Side-chain swaps in a minibinder against a bifunctional enoyl-CoA hydratase/phosphate acetyltransferase

The target was the bifunctional enoyl-CoA hydratase/phosphate acetyltransferase from Comamonadaceae.

Target sequence: MADFEAAALAPVGPGYRFSRSHTFDEAQVRAFALAAGDENPLHHDAAFARGTRFGGLIASATHTTSLLMGLTASHFATKGKVLGMNFSVDLLRPVRASETVLIEWGVTSMAAHSKGGCVLELQGAIKSADDRTSVLAQGTVLFTPAS

Starting binder: MSKKPIDLDFLLKDAKTPEERLEKMREVIEEMKKEGSSESNFNKVFDKLAELKSKSPDLKDEFEELYKEAVEEYRKQND

Co-folded model of the target and the binder:
Amino acid sequence: MADFEAAALAPVGPGYRFSRSHTFDEAQVRAFALAAGDENPLHHDAAFARGTRFGGLIASATHTTSLLMGLTASHFATKGKVLGMNFSVDLLRPVRASETVLIEWGVTSMAAHSKGGCVLELQGAIKSADDRTSVLAQGTVLFTPAS
Amino acid sequence: MSKKPIDLDFLLKDAKTPEERLEKMREVIEEMKKEGSSESNFNKVFDKLAELKSKSPDLKDEFEELYKEAVEEYRKQND
Repeated sequence: MADFEAAALAPVGPGYRFSRSHTFDEAQVRAFALAAGDENPLHHDAAFARGTRFGGLIASATHTTSLLMGLTASHFATKGKVLGMNFSVDLLRPVRASETVLIEWGVTSMAAHSKGGCVLELQGAIKSADDRTSVLAQGTVLFTPAS
Repeated sequence: MSKKPIDLDFLLKDAKTPEERLEKMREVIEEMKKEGSSESNFNKVFDKLAELKSKSPDLKDEFEELYKEAVEEYRKQND
């Protein structure tokens, strides 16, 4: 009872953080870029990509952005109802198709919503193993904790 | 390029109002522009500006503009 109730009522306000590790490979990079309609050969053609300064395939921005947004949905959906309201991203560095990255978010503010639930402001990033930032993100979600 | 770590909590310890925090962060970013800075320092600045924006609703636009300035400077130093 206490662990379940504590989890359902866990504070998700300012300072609350969550993250997920993700390892890319060429097959998933190609498949995601295809599904997203991104036909840039940097995401599909290994021989072409080897000839560039990247030396191999890189993940599409559609892929990295979607992993960031998806983590907010998956994380909060286990705790209640969640709807994305706004996301913005800055694409700073490519992500190689062999990288393991950390996808992380932190809640920077929480405010009651007039029609129930709370509005969470989020700051996020995708960081490489050497702590370099590949993607920065800001997000706003409407979160209604499960009863 | 190796840069001295920034301790933002120390630099902000005497900034008691949102306006004082905004001005201190401007000074930090001007220093980073003039001397260059490390990846770690930029990450600290991004996180602190997001935190301060969220805590300072009357200065939200000012903190957001400074955040954009820091992102643009990061791009310039890491092109």

All structures and binding changes described here were predicted by computation, and none was measured.

The first mutant, E39->Q + N43->H + D47->T in the binder's helix 3, scored above the starting design and became the running best. E39 had formed salt bridges with target R93 and R132, whereas Q39 simply lay against target D131 and R132. H43 traded the asparagine's hydrogen bonds to target D131 and T133 for contact with target K127, and position 47 stayed peripheral. With these polar contacts lost, the gain had no obvious structural explanation, although binder K53 did pick up a hydrogen bond to target Q138.

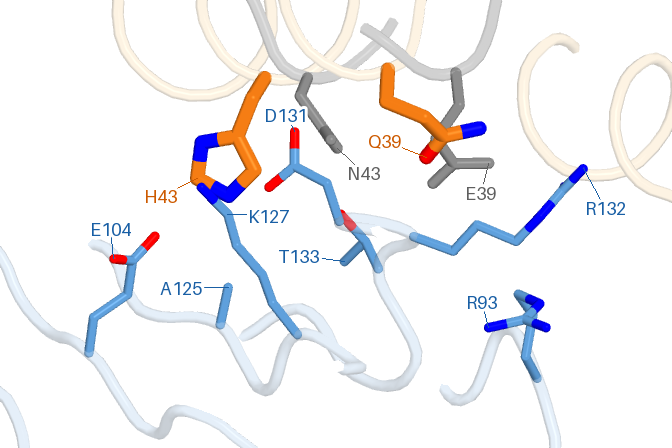
E39->Q + N43->H near target R93, K127, D131, R132 and T133, with old side chains gray, new ones orange and target residues blue. These views use one predicted model apiece and draw its polar contacts as dashes; the description keeps to bonds found in a majority of the models.

With Q39->M + H43->R, the modelled interaction got much weaker. M39 kept the glutamine's neighbours. R43 formed a salt bridge with target D131 but also brought its positive charge close to target K127. That repulsion may have outweighed the new bridge, though the methionine could have contributed.

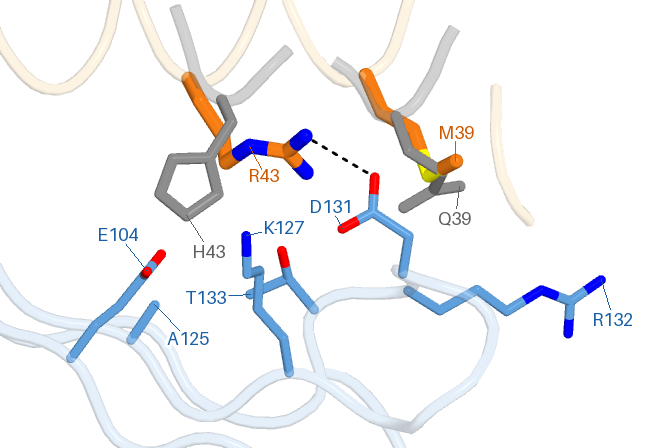
Q39->M + H43->R beside target K127, D131 and R132.

K55->T + Y74->I was predicted to stabilize the complex, and both swaps were carried forward. Position 55 made no lasting target contact either way. In helix 4, Y74 had touched target L92 and T133 and hydrogen-bonded to the T133 backbone. The smaller I74 kept only the hydrophobic contact with L92, while binder Q39 gained hydrogen bonds to T133. Removing the tyrosine may have freed that loop residue for the glutamine.

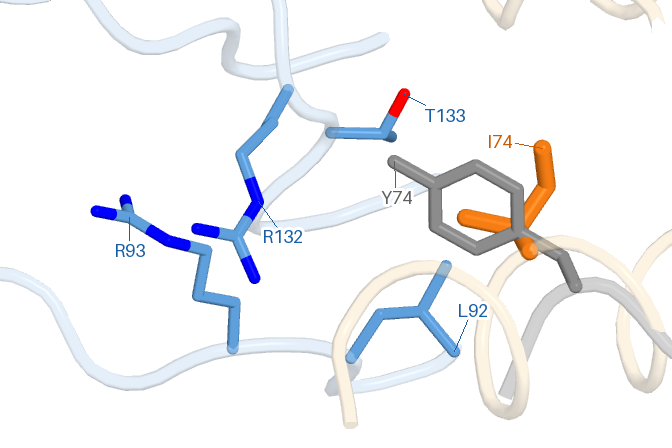
Y74->I with target L92, R93, R132 and T133.

I74->Q + R75->H + N78->W scored far below the running best. All three original residues had met one stretch of the target: I74 and R75 leaned on L92, R75 hydrogen-bonded to the L91 backbone, and N78 to the backbone of L92 and T133. The mutant could not be placed reliably on the target, so disruption of this patch was only a plausible cause.

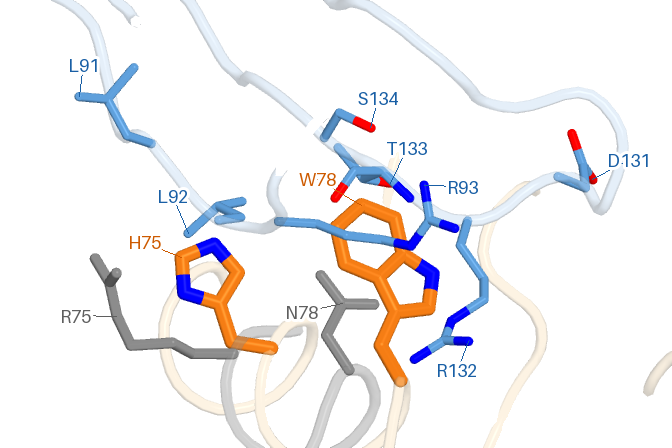
R75->H + N78->W, overlaid on the earlier design's pose, near target L91, L92, R93 and T133.

A50->S + Y67->H came out about level by the score and was not kept. S50 added a hydrogen bond to target T108, which the alanine had only touched. H67 stayed against target Q138 but lost the tyrosine's hydrogen bond and packing with target Q123. Gains and losses on these strands may have cancelled.

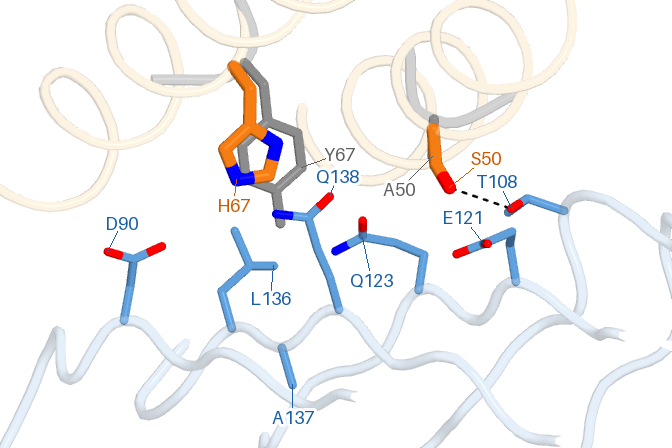
A50->S + Y67->H facing target T108, Q123 and Q138.

K3->R + F46->A + T47->V weakened the modelled interaction. Position 3 lay in a loop outside the interface, and V47 made closer contact with target Q123 than threonine had. F46, however, had covered target Q123 and L136, and alanine hardly reached L136. Losing the ring's packing was the likeliest cause, though it was not tested alone.

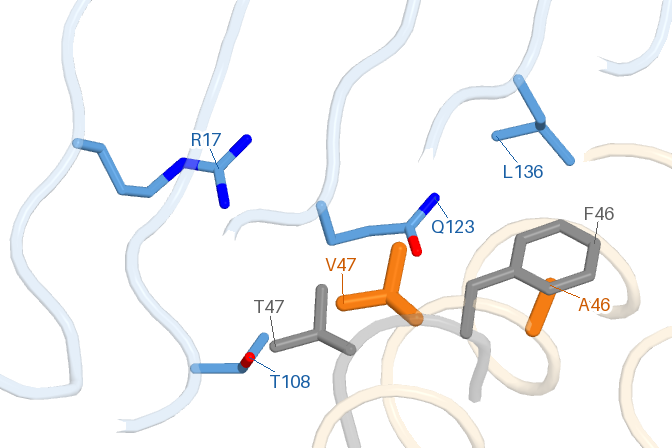
F46->A + T47->V with target T108, Q123 and L136.

S40->D + D61->P + E62->K was superior by the score and became the running best. The contacts did little to explain this. Positions 61 and 62 in helix 4 had no persistent target partners, and position 40 went from grazing target D131 to grazing target K127. An aspartate near that lysine could have helped electrostatically, or the effect could have arisen within the binder.

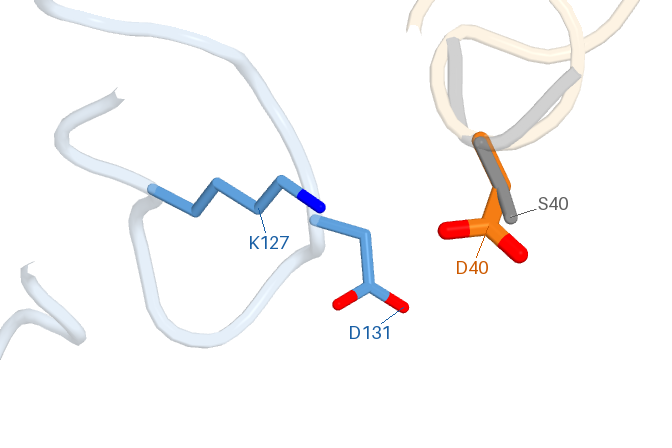
S40->D near target K127 and D131.

F46->I + S54->V + N78->P was predicted to destabilize the complex severely. I46 only skimmed target Q123 and L136, where the phenylalanine had rested. P78, lacking an amide side chain, lost the hydrogen bonds to the target backbone at L92 and T133. A new contact between V54 and target E121 apparently could not compensate.

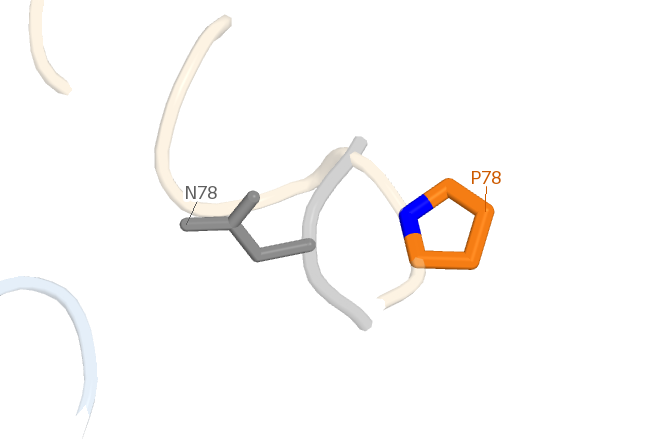
N78->P, with the old binder overlaid on the new pose and no target residue near enough to draw.

H43->F + E51->D + N78->F was far inferior by the score. In the running best, H43 sat against target K127 and hydrogen-bonded to target T133, while E51 touched target T108. Phenylalanine could not have reproduced the side-chain hydrogen bonds of either H43 or N78, but no trustworthy model of the complex emerged to check that explanation.

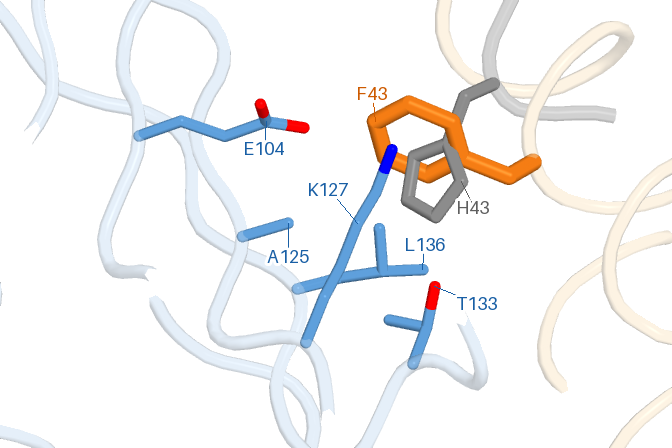
H43->F among target A125, K127, T133 and L136.

For Q39->R + D40->N + R75->K, the modelled interaction was much weaker. R39 lost the glutamine's hydrogen bonds to target T133 and put a positive charge beside target R132. K75 still touched target L92 but lacked the arginine's bond to the L91 backbone, and N40 stayed marginal. Repulsion and lost hydrogen bonds probably both mattered.

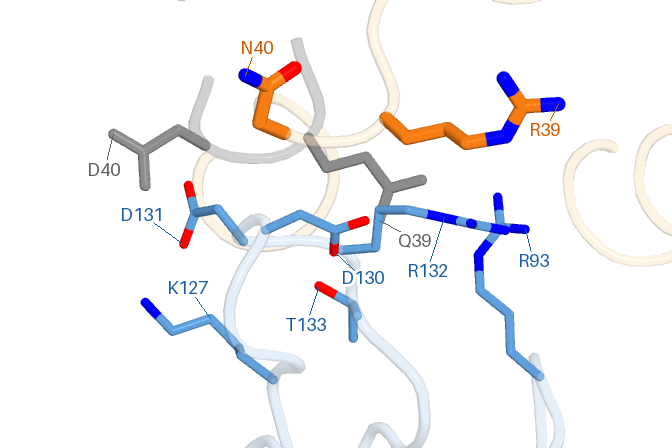
Q39->R + D40->N beside target K127, D131, R132 and T133.

D40->N + A50->L + E51->Y scored below the running best. L50 extended beyond the alanine's partner, target T108, to target L122, Q123 and Q138. Meanwhile Y51 largely lost the glutamate's contact with T108, and N40 removed a negative charge near target K127. Those losses may have dominated, or leucine may have crowded a site suited to a small residue.

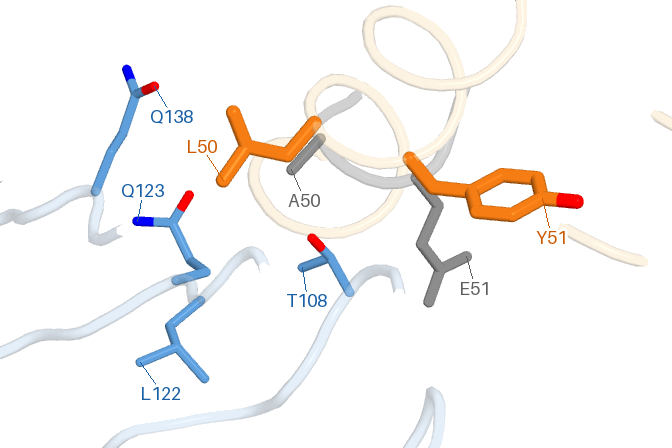
A50->L + E51->Y with target T108, L122, Q123 and Q138.

D40->M + F46->E + N78->L was predicted to destabilize the complex greatly, and its position on the target was uncertain. Chemically, it put a charge where F46 had covered the hydrophobic target L136, and removed the amide that N78 had offered to the target backbone. Either could have been costly, as could the loss of D40's charge.

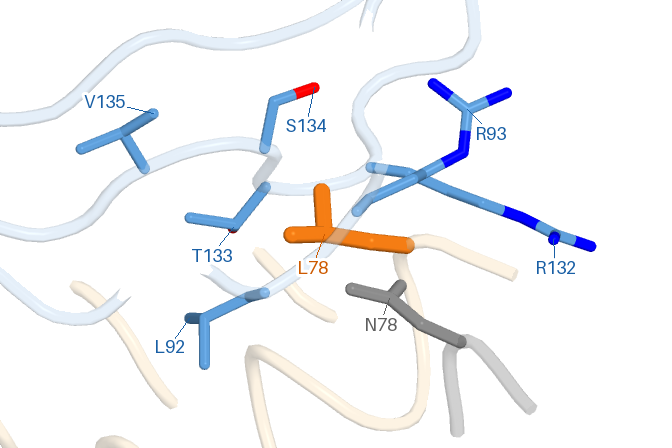
N78->L, overlaid on the earlier design's pose, near target L92, R93 and T133.

H43->E + T47->W scored far below the running best. E43 made a salt bridge with target K127, but it also approached the negative target E104 and lost the histidine's bond to target T133. W47 spread over target R17, E104, W105, G106 and Q123, while binder F46 lost Q123 and binder A50 lost target T108. The bulky ring may have bought its contacts by displacing better ones.

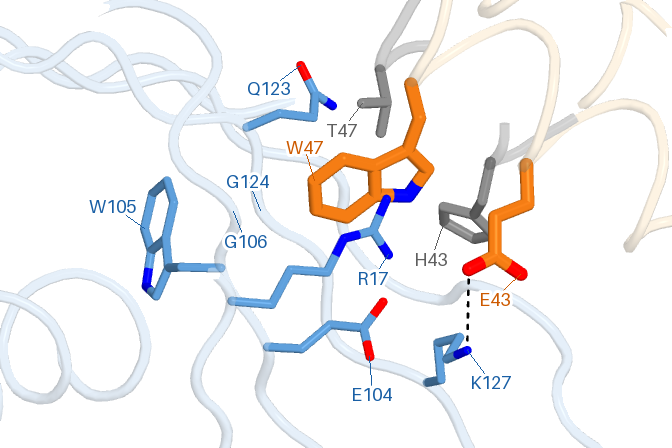
H43->E + T47->W with target R17, E104, W105, Q123 and K127.

F46->Y + I74->A + N78->H made the modelled interaction far weaker. Y46 kept target L136 but not Q123, A74 no longer reached target L92, and H78 replaced the asparagine's contacts with a backbone hydrogen bond to target R132. Binder Q39 and H43 also lost bonds to target T133, suggesting that the disturbance spread across the interface.

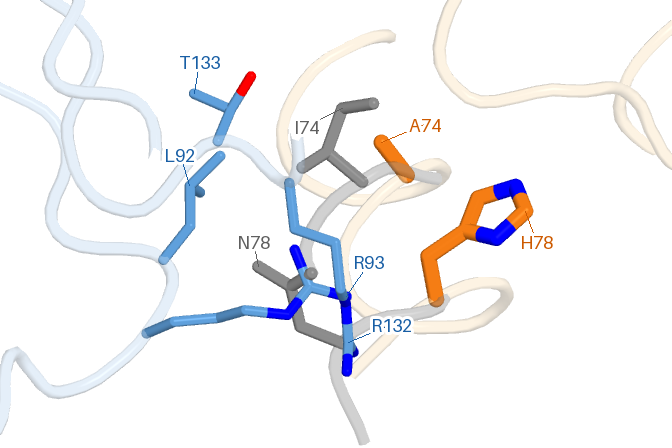
I74->A + N78->H near target L92, R93, R132 and T133.

By the score, H43->M + Y67->K + N78->G was greatly inferior. Each swap removed a hydrogen-bonding side chain: H43 had bonded to target T133, Y67 to target Q123, and N78 to the target backbone. Y67 had also rested on target L136 and Q138. The predicted arrangement was too uncertain to show what replaced these contacts.

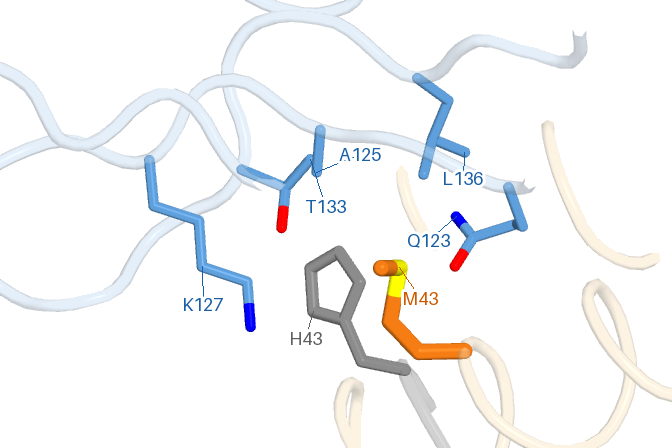
H43->M among target A125, K127, T133 and L136.

H43->N + E51->I + I74->Y was predicted to destabilize the complex strongly. N43 still hydrogen-bonded to target T133 but lost the ring's packing there and against target K127, while I51 kept contact with target T108. Y74 regained its bond to the T133 backbone, and binder Q39 lost its own bonds to that residue, consistent with the two competing for it.

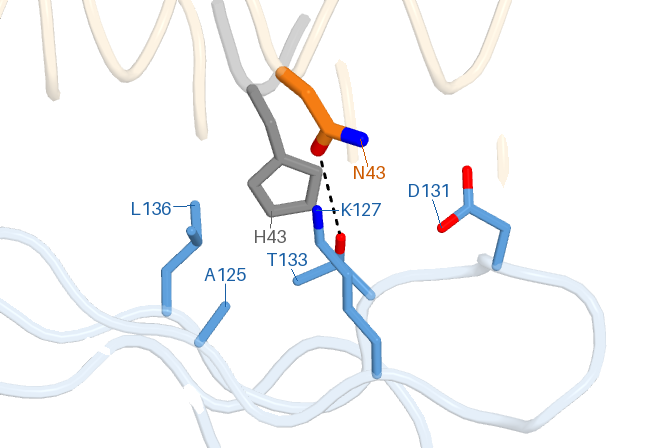
H43->N with target K127, D131 and T133.

H43->N + I74->Y, with E51 left in place, also scored far below the running best, so the swap at 51 was not needed for a large drop. Again binder Q39 lost its bonds to target T133, and binder F46 slipped off target Q123. Histidine and isoleucine were thus favored as a pair over the starting residues, although their shares could not be separated.

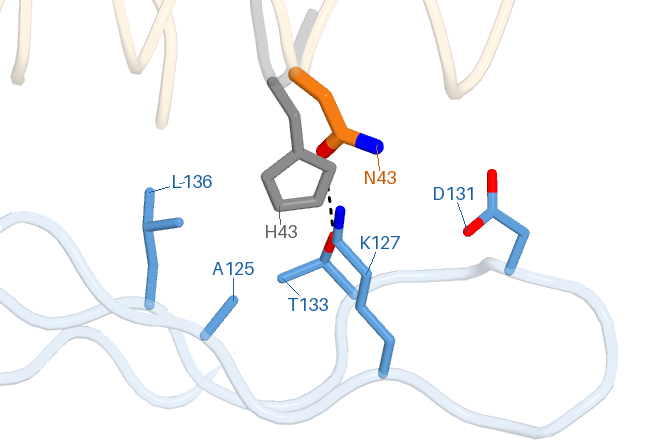
H43->N beside target A125, K127, T133 and L136.

The best design overall came from the seventh mutant and carried E39->Q + S40->D + N43->H + D47->T + K55->T + D61->P + E62->K + Y74->I. It scored far above the start, and its interface was predicted with confidence.

Final binder: MSKKPIDLDFLLKDAKTPEERLEKMREVIEEMKKEGSSQDNFHKVFTKLAELKSTSPDLKPKFEELYKEAVEEIRKQND

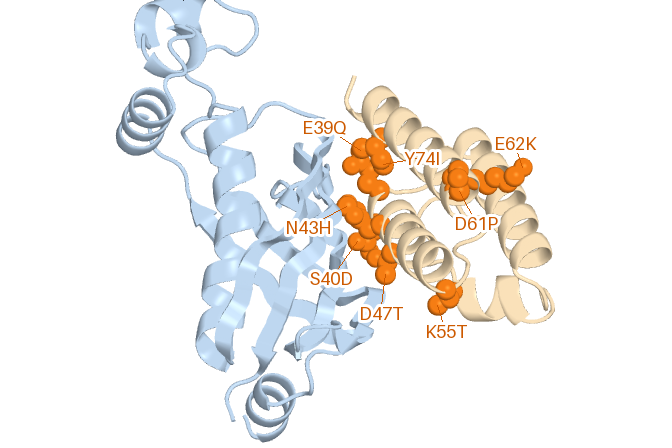
The final complex, with the target pale blue, the binder pale orange and side chains that differ from the start as orange spheres.

Against the target's strands, the predictions favored an aromatic core, with binder F46 and Y67 over target Q123 and L136. Beside it they favored a small residue at binder position 50, which met target T108 along with binder E51. Serine at 50 with histidine at 67 was tolerated.

At the target's loops, they favored neutral hydrogen-bonding side chains: binder Q39 and H43 at target T133, and binder N78 at the backbone of target L92 and T133. Every mutant that replaced N78 scored far lower, though always with other swaps present. Target L92 was best served by compact hydrophobic residues, binder V71 and I74, with binder R75 reaching the adjacent backbone.

The predictions disfavored designs with arginine at binder position 39, or with either arginine or glutamate at 43, where the target presented both positive and negative neighbours. They also disfavored designs that replaced F46, added much bulk at 47 or 50, or restored tyrosine at 74 together with asparagine at 43. Extra salt bridges or wider contact did not pay when the aromatic packing or the loop hydrogen bonds were lost along the way.